# Mutating an antibody against a cupin domain protein

On this cupin domain-containing protein, our antibody Fv covers a patch of short strands and adjoining loops. The surface includes a run of acidic residues near two arginines, several valines, and a proline-rich stretch toward the end of the chain. All structures and binding effects described here come from computational prediction rather than measurement.

Target: MPDYAIVNLLAIDDAVGGRIPGLEGRFSRKHLGSRELGISRFTYAPNVRNPGGHSHREQEEAYVVVGGSGRVRLDDEIHDVRQWDVIRVAPEVVRAFEAGPDGLDLIAVGGHKPEGGDGVPSNSPWPDAR

Starting antibody: VH: QVQLQESGPGLVKPSETLSLTCTVSGFSISTAFLHWVRQAPGKGLEWLGVITGEGDTSYNTPFTSRLTISVDTSKNQFSLKLSSVTAADTAVYYCARTGHLAFAHWGQGTLVTVSS VL: EIVLTQSPDFQSVTPKEKVTITCRASQSIYYFLHWYQQKPDQSPKLLIKHASTLESGIPSRFSGSGSGTDFTLTINSLEAEDAATYYCQQSYNYPYTFGQGTKLEIK

Here is the predicted structure of the unmutated complex.
Amino acid sequence: MPDYAIVNLLAIDDAVGGRIPGLEGRFSRKHLGSRELGISRFTYAPNVRNPGGHSHREQEEAYVVVGGSGRVRLDDEIHDVRQWDVIRVAPEVVRAFEAGPDGLDLIAVGGHKPEGGDGVPSNSPWPDAR
Amino acid sequence: QVQLQESGPGLVKPSETLSLTCTVSGFSISTAFLHWVRQAPGKGLEWLGVITGEGDTSYNTPFTSRLTISVDTSKNQFSLKLSSVTAADTAVYYCARTGHLAFAHWGQGTLVTVSS
Amino acid sequence: EIVLTQSPDFQSVTPKEKVTITCRASQSIYYFLHWYQQKPDQSPKLLIKHASTLESGIPSRFSGSGSGTDFTLTINSLEAEDAATYYCQQSYNYPYTFGQGTKLEIK
């Protein structure tokens, strides 16, 4: 593995694949050959949300709001977020995002990824009717 | 110092509406998930539903046609209305708040009896 | 909906013994399983969250384990004040559900 790598997140294909209309996710860990860091970009069209949430077995994550605004659900709390907010999330905390009317653009930073995957889905939906 | 306290009538006639209020303190109601849970005498716990400080709700399936949960953030209160009650609705009613998705804080509970 | 089945329904036990209560989920709920203690005429009290995390202020004789579908609450060296009904509860998906309860009595 080389000592460094450079990739452009805009050149990485969307991995969400239409499973959530209006949400795209681009993951650079594999393209960078990184073992200790994951850096991803998530873009949400206006008013789009994760329908449920997820947590991690081991990874602490942070999210940087680089564009737009919205809300984040952290377990059983909902908080507004705006550009340049940084949200640190312990592995076990269930997180889900919702874009505001101008969309939401996030950089996610993850730690070491264990073999066999790290994501743990939560199907607890947002409690609203939207 | 999180506190929740149920209040309301302890006796309701069949076919009428059961109405309870929970008064909360020690946390921001506007960011919280607030729940109602009931327990019939001698029976287990039954989740009824949840509301957020903005008024968004999710109800347990058997109650979707009869249950309304409402919130008044200016009074630090949220409420339960259950219409068309029968004897099967006799229970202790708890209001509760979750922390890390677990019910960390409970009211003391209030018994509501449905009887003619 | 996700059904939680506890075992046993009832147990009479001697102080200082080890007690094990199980909770089985009808589908994987990962670690989104919590344990509560309820004494007569009292509100439930959170003991364990996320299968194994002891709630602040709860004595260390209580512990939890398991993930997926099979979970265990253990009371090591039972004390008289532990006579109560114990419930498991899942928060993986709405509606949230509880197990049917396990009543412990002290001889």

Antibody residues carry H: for the heavy chain or L: for the light chain, while target residues have no prefix. Numbering runs sequentially along each chain. Each mutant is compared with the parent sequence, meaning the best design so far.

1. H:S58, in CDR-H2, rests against the target's P127. Would H:S58W strengthen the predicted grip? No, it weakens it, and serine stays. The mutant has no reliably modelled pose, so its contacts are unknown, but tryptophan may be too bulky beside this proline.

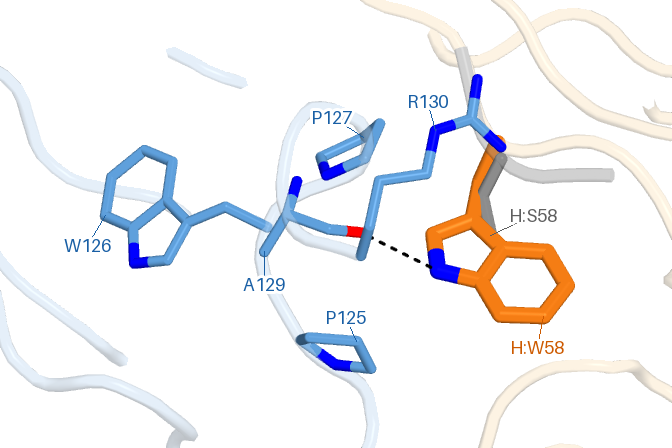
H:S58W is shown with the old side chain in gray, the new one in orange, and target residues including P125, W126 and P127 in blue. Throughout, dashed lines are the polar contacts of just the one model drawn; the text goes by what most predictions agree on, which may be fewer bonds.

2. H:T31, in CDR-H1, forms a backbone-to-backbone hydrogen bond with I78. Does H:T31N make the modelled association less stable? No, predicted stability is about the same, and the parent sequence is unchanged. Asparagine keeps the bond, probably because a link between main chains depends little on which small polar side chain is attached.

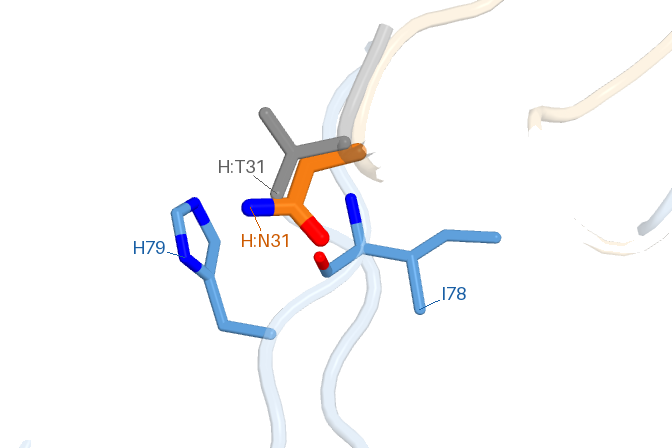
H:T31N is shown beside target residues I78 and H79.

3. L:Y94, in CDR-L3, lies against P125. Does L:Y94G lose or gain affinity? It is predicted to lose affinity, so tyrosine remains. The mutant's pose is uncertain. Aromatic rings pack well against proline, and glycine plausibly gives up that surface while making the loop more flexible.

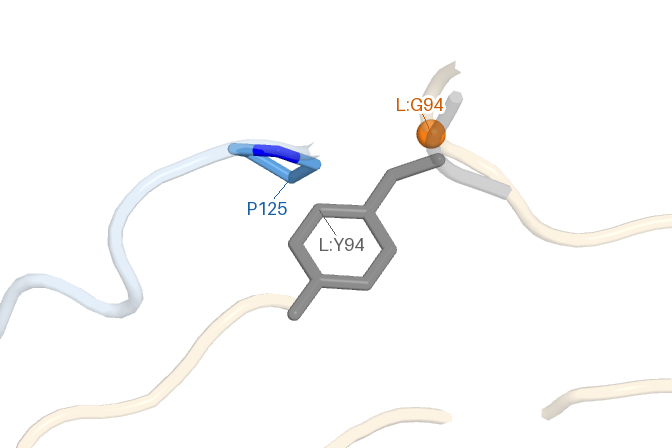
L:Y94G is shown with target residue P125.

4. H:L101, in CDR-H3, nestles against D75 and V94 while its backbone hydrogen bonds to D76. What would you anticipate from H:L101R? The prediction is a large decline in binding, and the mutation is dropped. No dependable pose emerges. Arginine might seem a natural partner for the nearby aspartates, but the site may need leucine's compact, nonpolar shape.

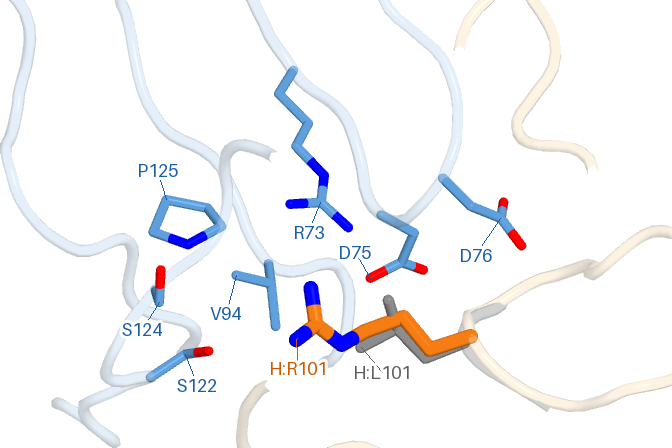
H:L101R is shown among target residues including R73, D75, D76 and V94.

5. H:T98, also in CDR-H3, touches D76 and hydrogen bonds to it. Is binding with H:T98S tighter, looser or the same? About the same, by prediction, so threonine stays. Serine preserves both interactions, and H:L101 gains contact with D76. The shared hydroxyl seems to matter more than threonine's extra methyl group.

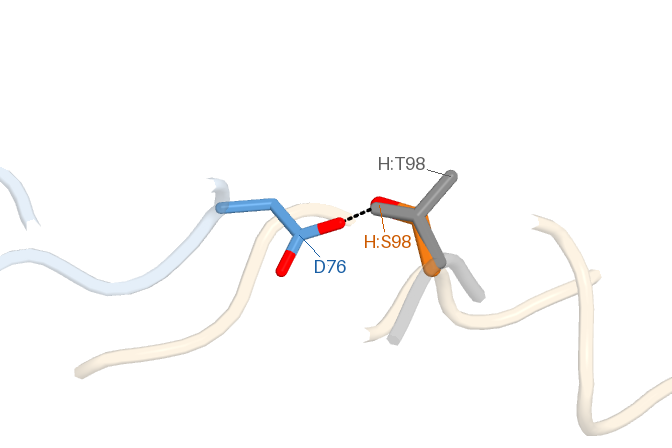
H:T98S is shown next to target residue D76.

6. L:Y30, in CDR-L1, covers V120 and P121. Might L:Y30Q be expected to bind more poorly? Yes, poorer binding is expected, and the parent sequence stands. The new contacts cannot be assigned with confidence, but flexible, polar glutamine is probably a weak substitute for a broad ring on this nonpolar patch.

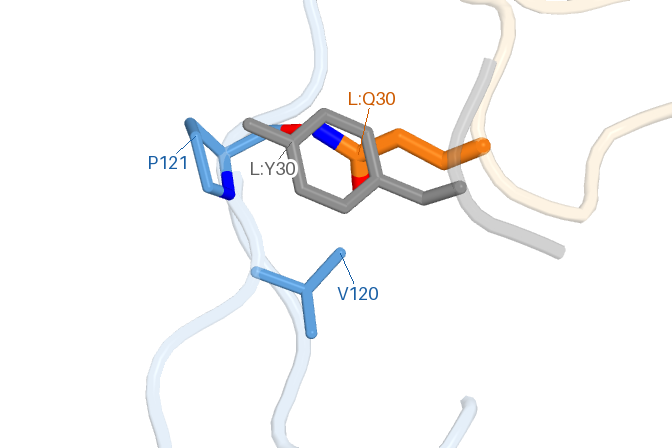
L:Y30Q is shown with target residues V120 and P121.

7. H:E54, in CDR-H2, forms a salt bridge with R71. Would H:E54R strengthen the antibody's hold? Yes, predicted binding strengthens, and this mutant becomes the parent sequence. The new arginine packs against R71, bringing two positive charges close together. Arginines can stack their flat ends, but these contacts do not explain why the pairing should outperform a salt bridge.

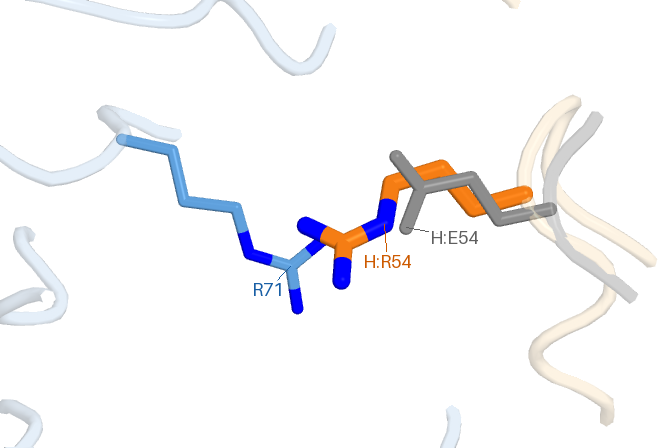
H:E54R is shown beside target residue R71.

8. H:L101 sits against D75 and V94, with its backbone bonded to D76. Does H:L101Y make the association less stable? Yes, far less stable in the prediction, so leucine is retained. The pose is again unresolved. Arginine and tyrosine differ in chemistry, yet both are larger and more polar than leucine, which suggests a snug site with little tolerance for either change.

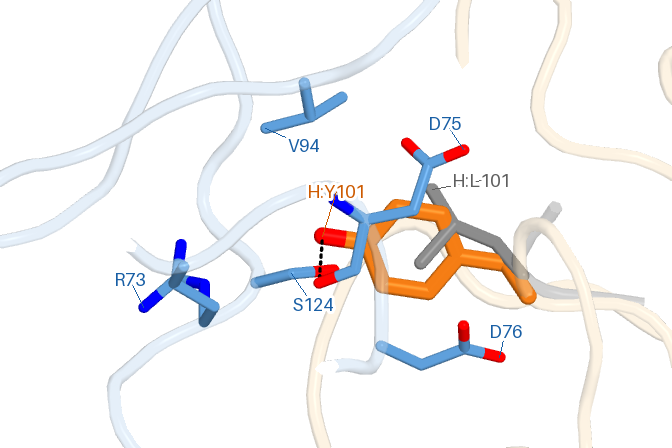
H:L101Y is shown among target residues including D75, D76 and V94.

9. L:N93, in CDR-L3, leans on N123. Does L:N93M gain or lose affinity relative to the parent sequence? Computed affinity falls, and the mutation is set aside. Methionine still touches N123, and neighboring L:Y92 even picks up a hydrogen bond to that residue. The contacts leave this loss unexplained.

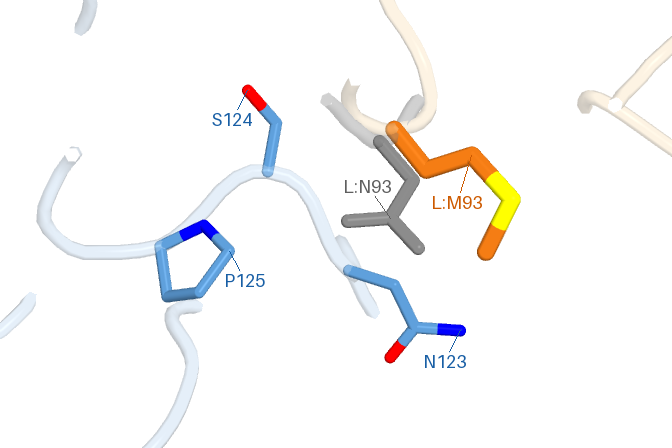
L:N93M is shown with target residues N123, S124 and P125.

10. L:F32, in CDR-L1, packs against V94, V120 and S122. What would you expect from L:F32Y? Predicted binding improves, and the mutation joins H:E54R in the parent sequence. Tyrosine keeps that packing, adds contact with P121, and hydrogen bonds to S55 and the backbones of V120 and P121. The likely advantage is that its hydroxyl reaches polar partners while the ring keeps its place.

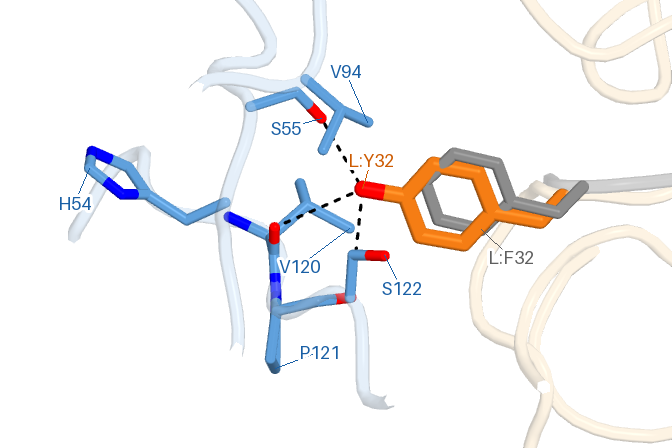
L:F32Y is shown with target residues including S55, V94, V120, P121 and S122.

11. H:F33, in CDR-H1, contacts R73, D76, E77, I78 and P127, and shares a main-chain hydrogen bond with D76. What is your verdict on H:F33L: tighter, looser or the same? Tighter, according to the prediction, so it is carried forward. Leucine keeps that bond and all the packing except against D76, while H:G99 loses its backbone hydrogen bond to D76. A smaller side chain may fit more comfortably, although the contacts alone do not account for the gain.

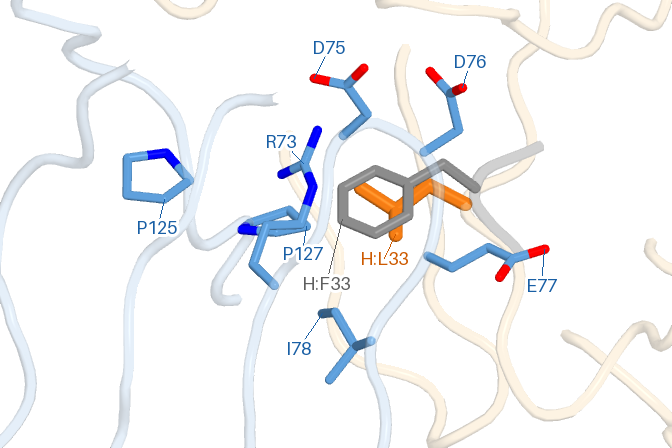
H:F33L is shown with target residues including R73, D76, E77, I78 and P127.

12. H:T57, in CDR-H2, only grazes P127 and D128. Might H:T57N bind more poorly? No, binding is expected to be similar, and threonine is kept. Asparagine makes equally faint contact, and H:V50 loses its packing against P127. Position H:57 appears too peripheral for this swap to matter much.

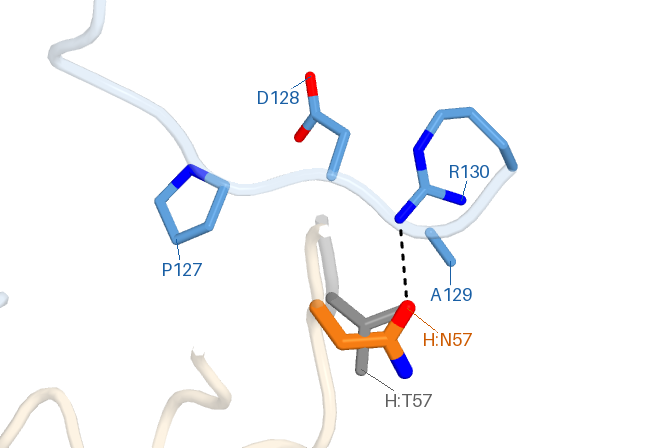
H:T57N is shown near target residues P127, D128, A129 and R130.

13. H:H100, in CDR-H3, hydrogen bonds to D75 and, through its backbone, to D76. Would H:H100Y strengthen the grip? No, the predicted grip is far weaker, so histidine stays. Tyrosine keeps the backbone bond and reaches E92 and V93, but loses the bond to D75. Elsewhere, H:G99 regains its bond to D76, while L:Y92 loses its backbone hydrogen bonds with S124. The larger ring may both sacrifice a useful polar contact and disturb how the light chain sits.

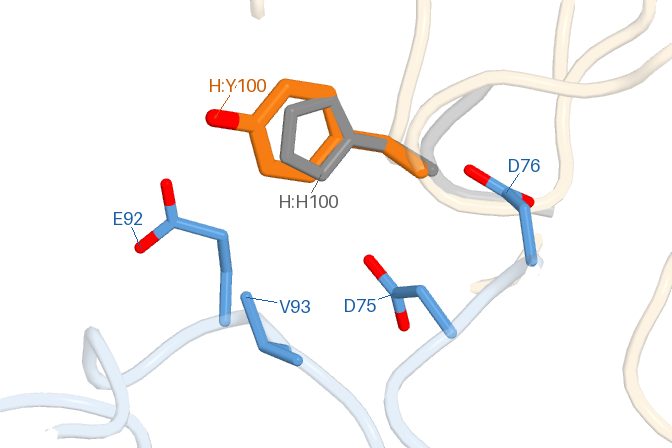
H:H100Y is shown with target residues D75, D76, E92 and V93.

14. In the current parent sequence, L:Y94 rests on S124 and P127. Does L:Y94T make the association less stable? Yes, modelled stability drops, and the mutation is not adopted. Threonine makes no consistent contact with the target, and L:Y92 loses a backbone hydrogen bond to S124, although H:L33 gains contact with D76. Together with the glycine result, this suggests that the position needs tyrosine's reach and broad surface.

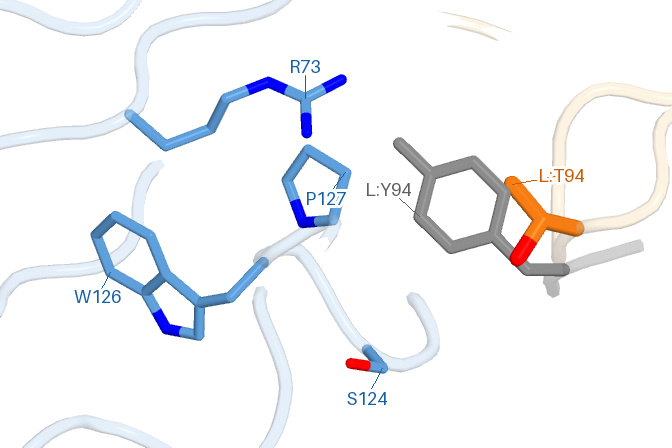
L:Y94T is shown with target residues R73, S124, W126 and P127.

The best design combines H:E54R, L:F32Y and H:F33L. It is predicted to bind far better than the starting antibody, and its interface is modelled with confidence.

Final antibody: VH: QVQLQESGPGLVKPSETLSLTCTVSGFSISTALLHWVRQAPGKGLEWLGVITGRGDTSYNTPFTSRLTISVDTSKNQFSLKLSSVTAADTAVYYCARTGHLAFAHWGQGTLVTVSS VL: EIVLTQSPDFQSVTPKEKVTITCRASQSIYYYLHWYQQKPDQSPKLLIKHASTLESGIPSRFSGSGSGTDFTLTINSLEAEDAATYYCQQSYNYPYTFGQGTKLEIK

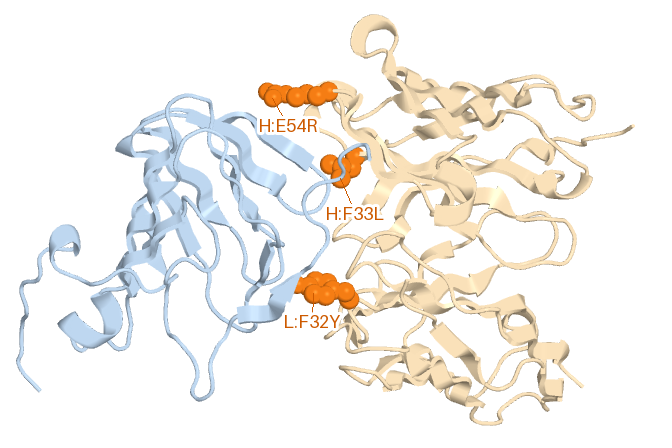
The final complex is shown with the target in pale blue, the antibody in pale orange, and the side chains that differ from the start as orange spheres.

So what does this target want from a binder? At the acidic run, the predictions favor well-placed polar partners: histidine at H:100 for D75, a small hydroxyl side chain at H:98 for D76, and backbone hydrogen bonds to D76 and I78. H:R97 adds a salt bridge to E77, though no mutant tests it. Beside these, leucine is preferred to phenylalanine at H:33, and strongly preferred to arginine or tyrosine at H:101.

Along the stretch from V120 to P127, the predictions favor tyrosines. L:Y30 and L:Y94 supply broad packing surfaces, and L:Y32 combines packing with hydrogen bonds, while the backbone of L:Y92 engages N123 and S124. Near R71, arginine is favored over glutamate at H:54, a reminder that charge pairing alone can mislead. In the final model, R71 has a salt bridge with H:D56 instead.

The changes to avoid most, by prediction, are larger side chains at H:100 and H:101. Replacing the rings at L:30 or L:94 with smaller residues also costs predicted affinity, as does tryptophan at H:58 or methionine in place of asparagine at L:93.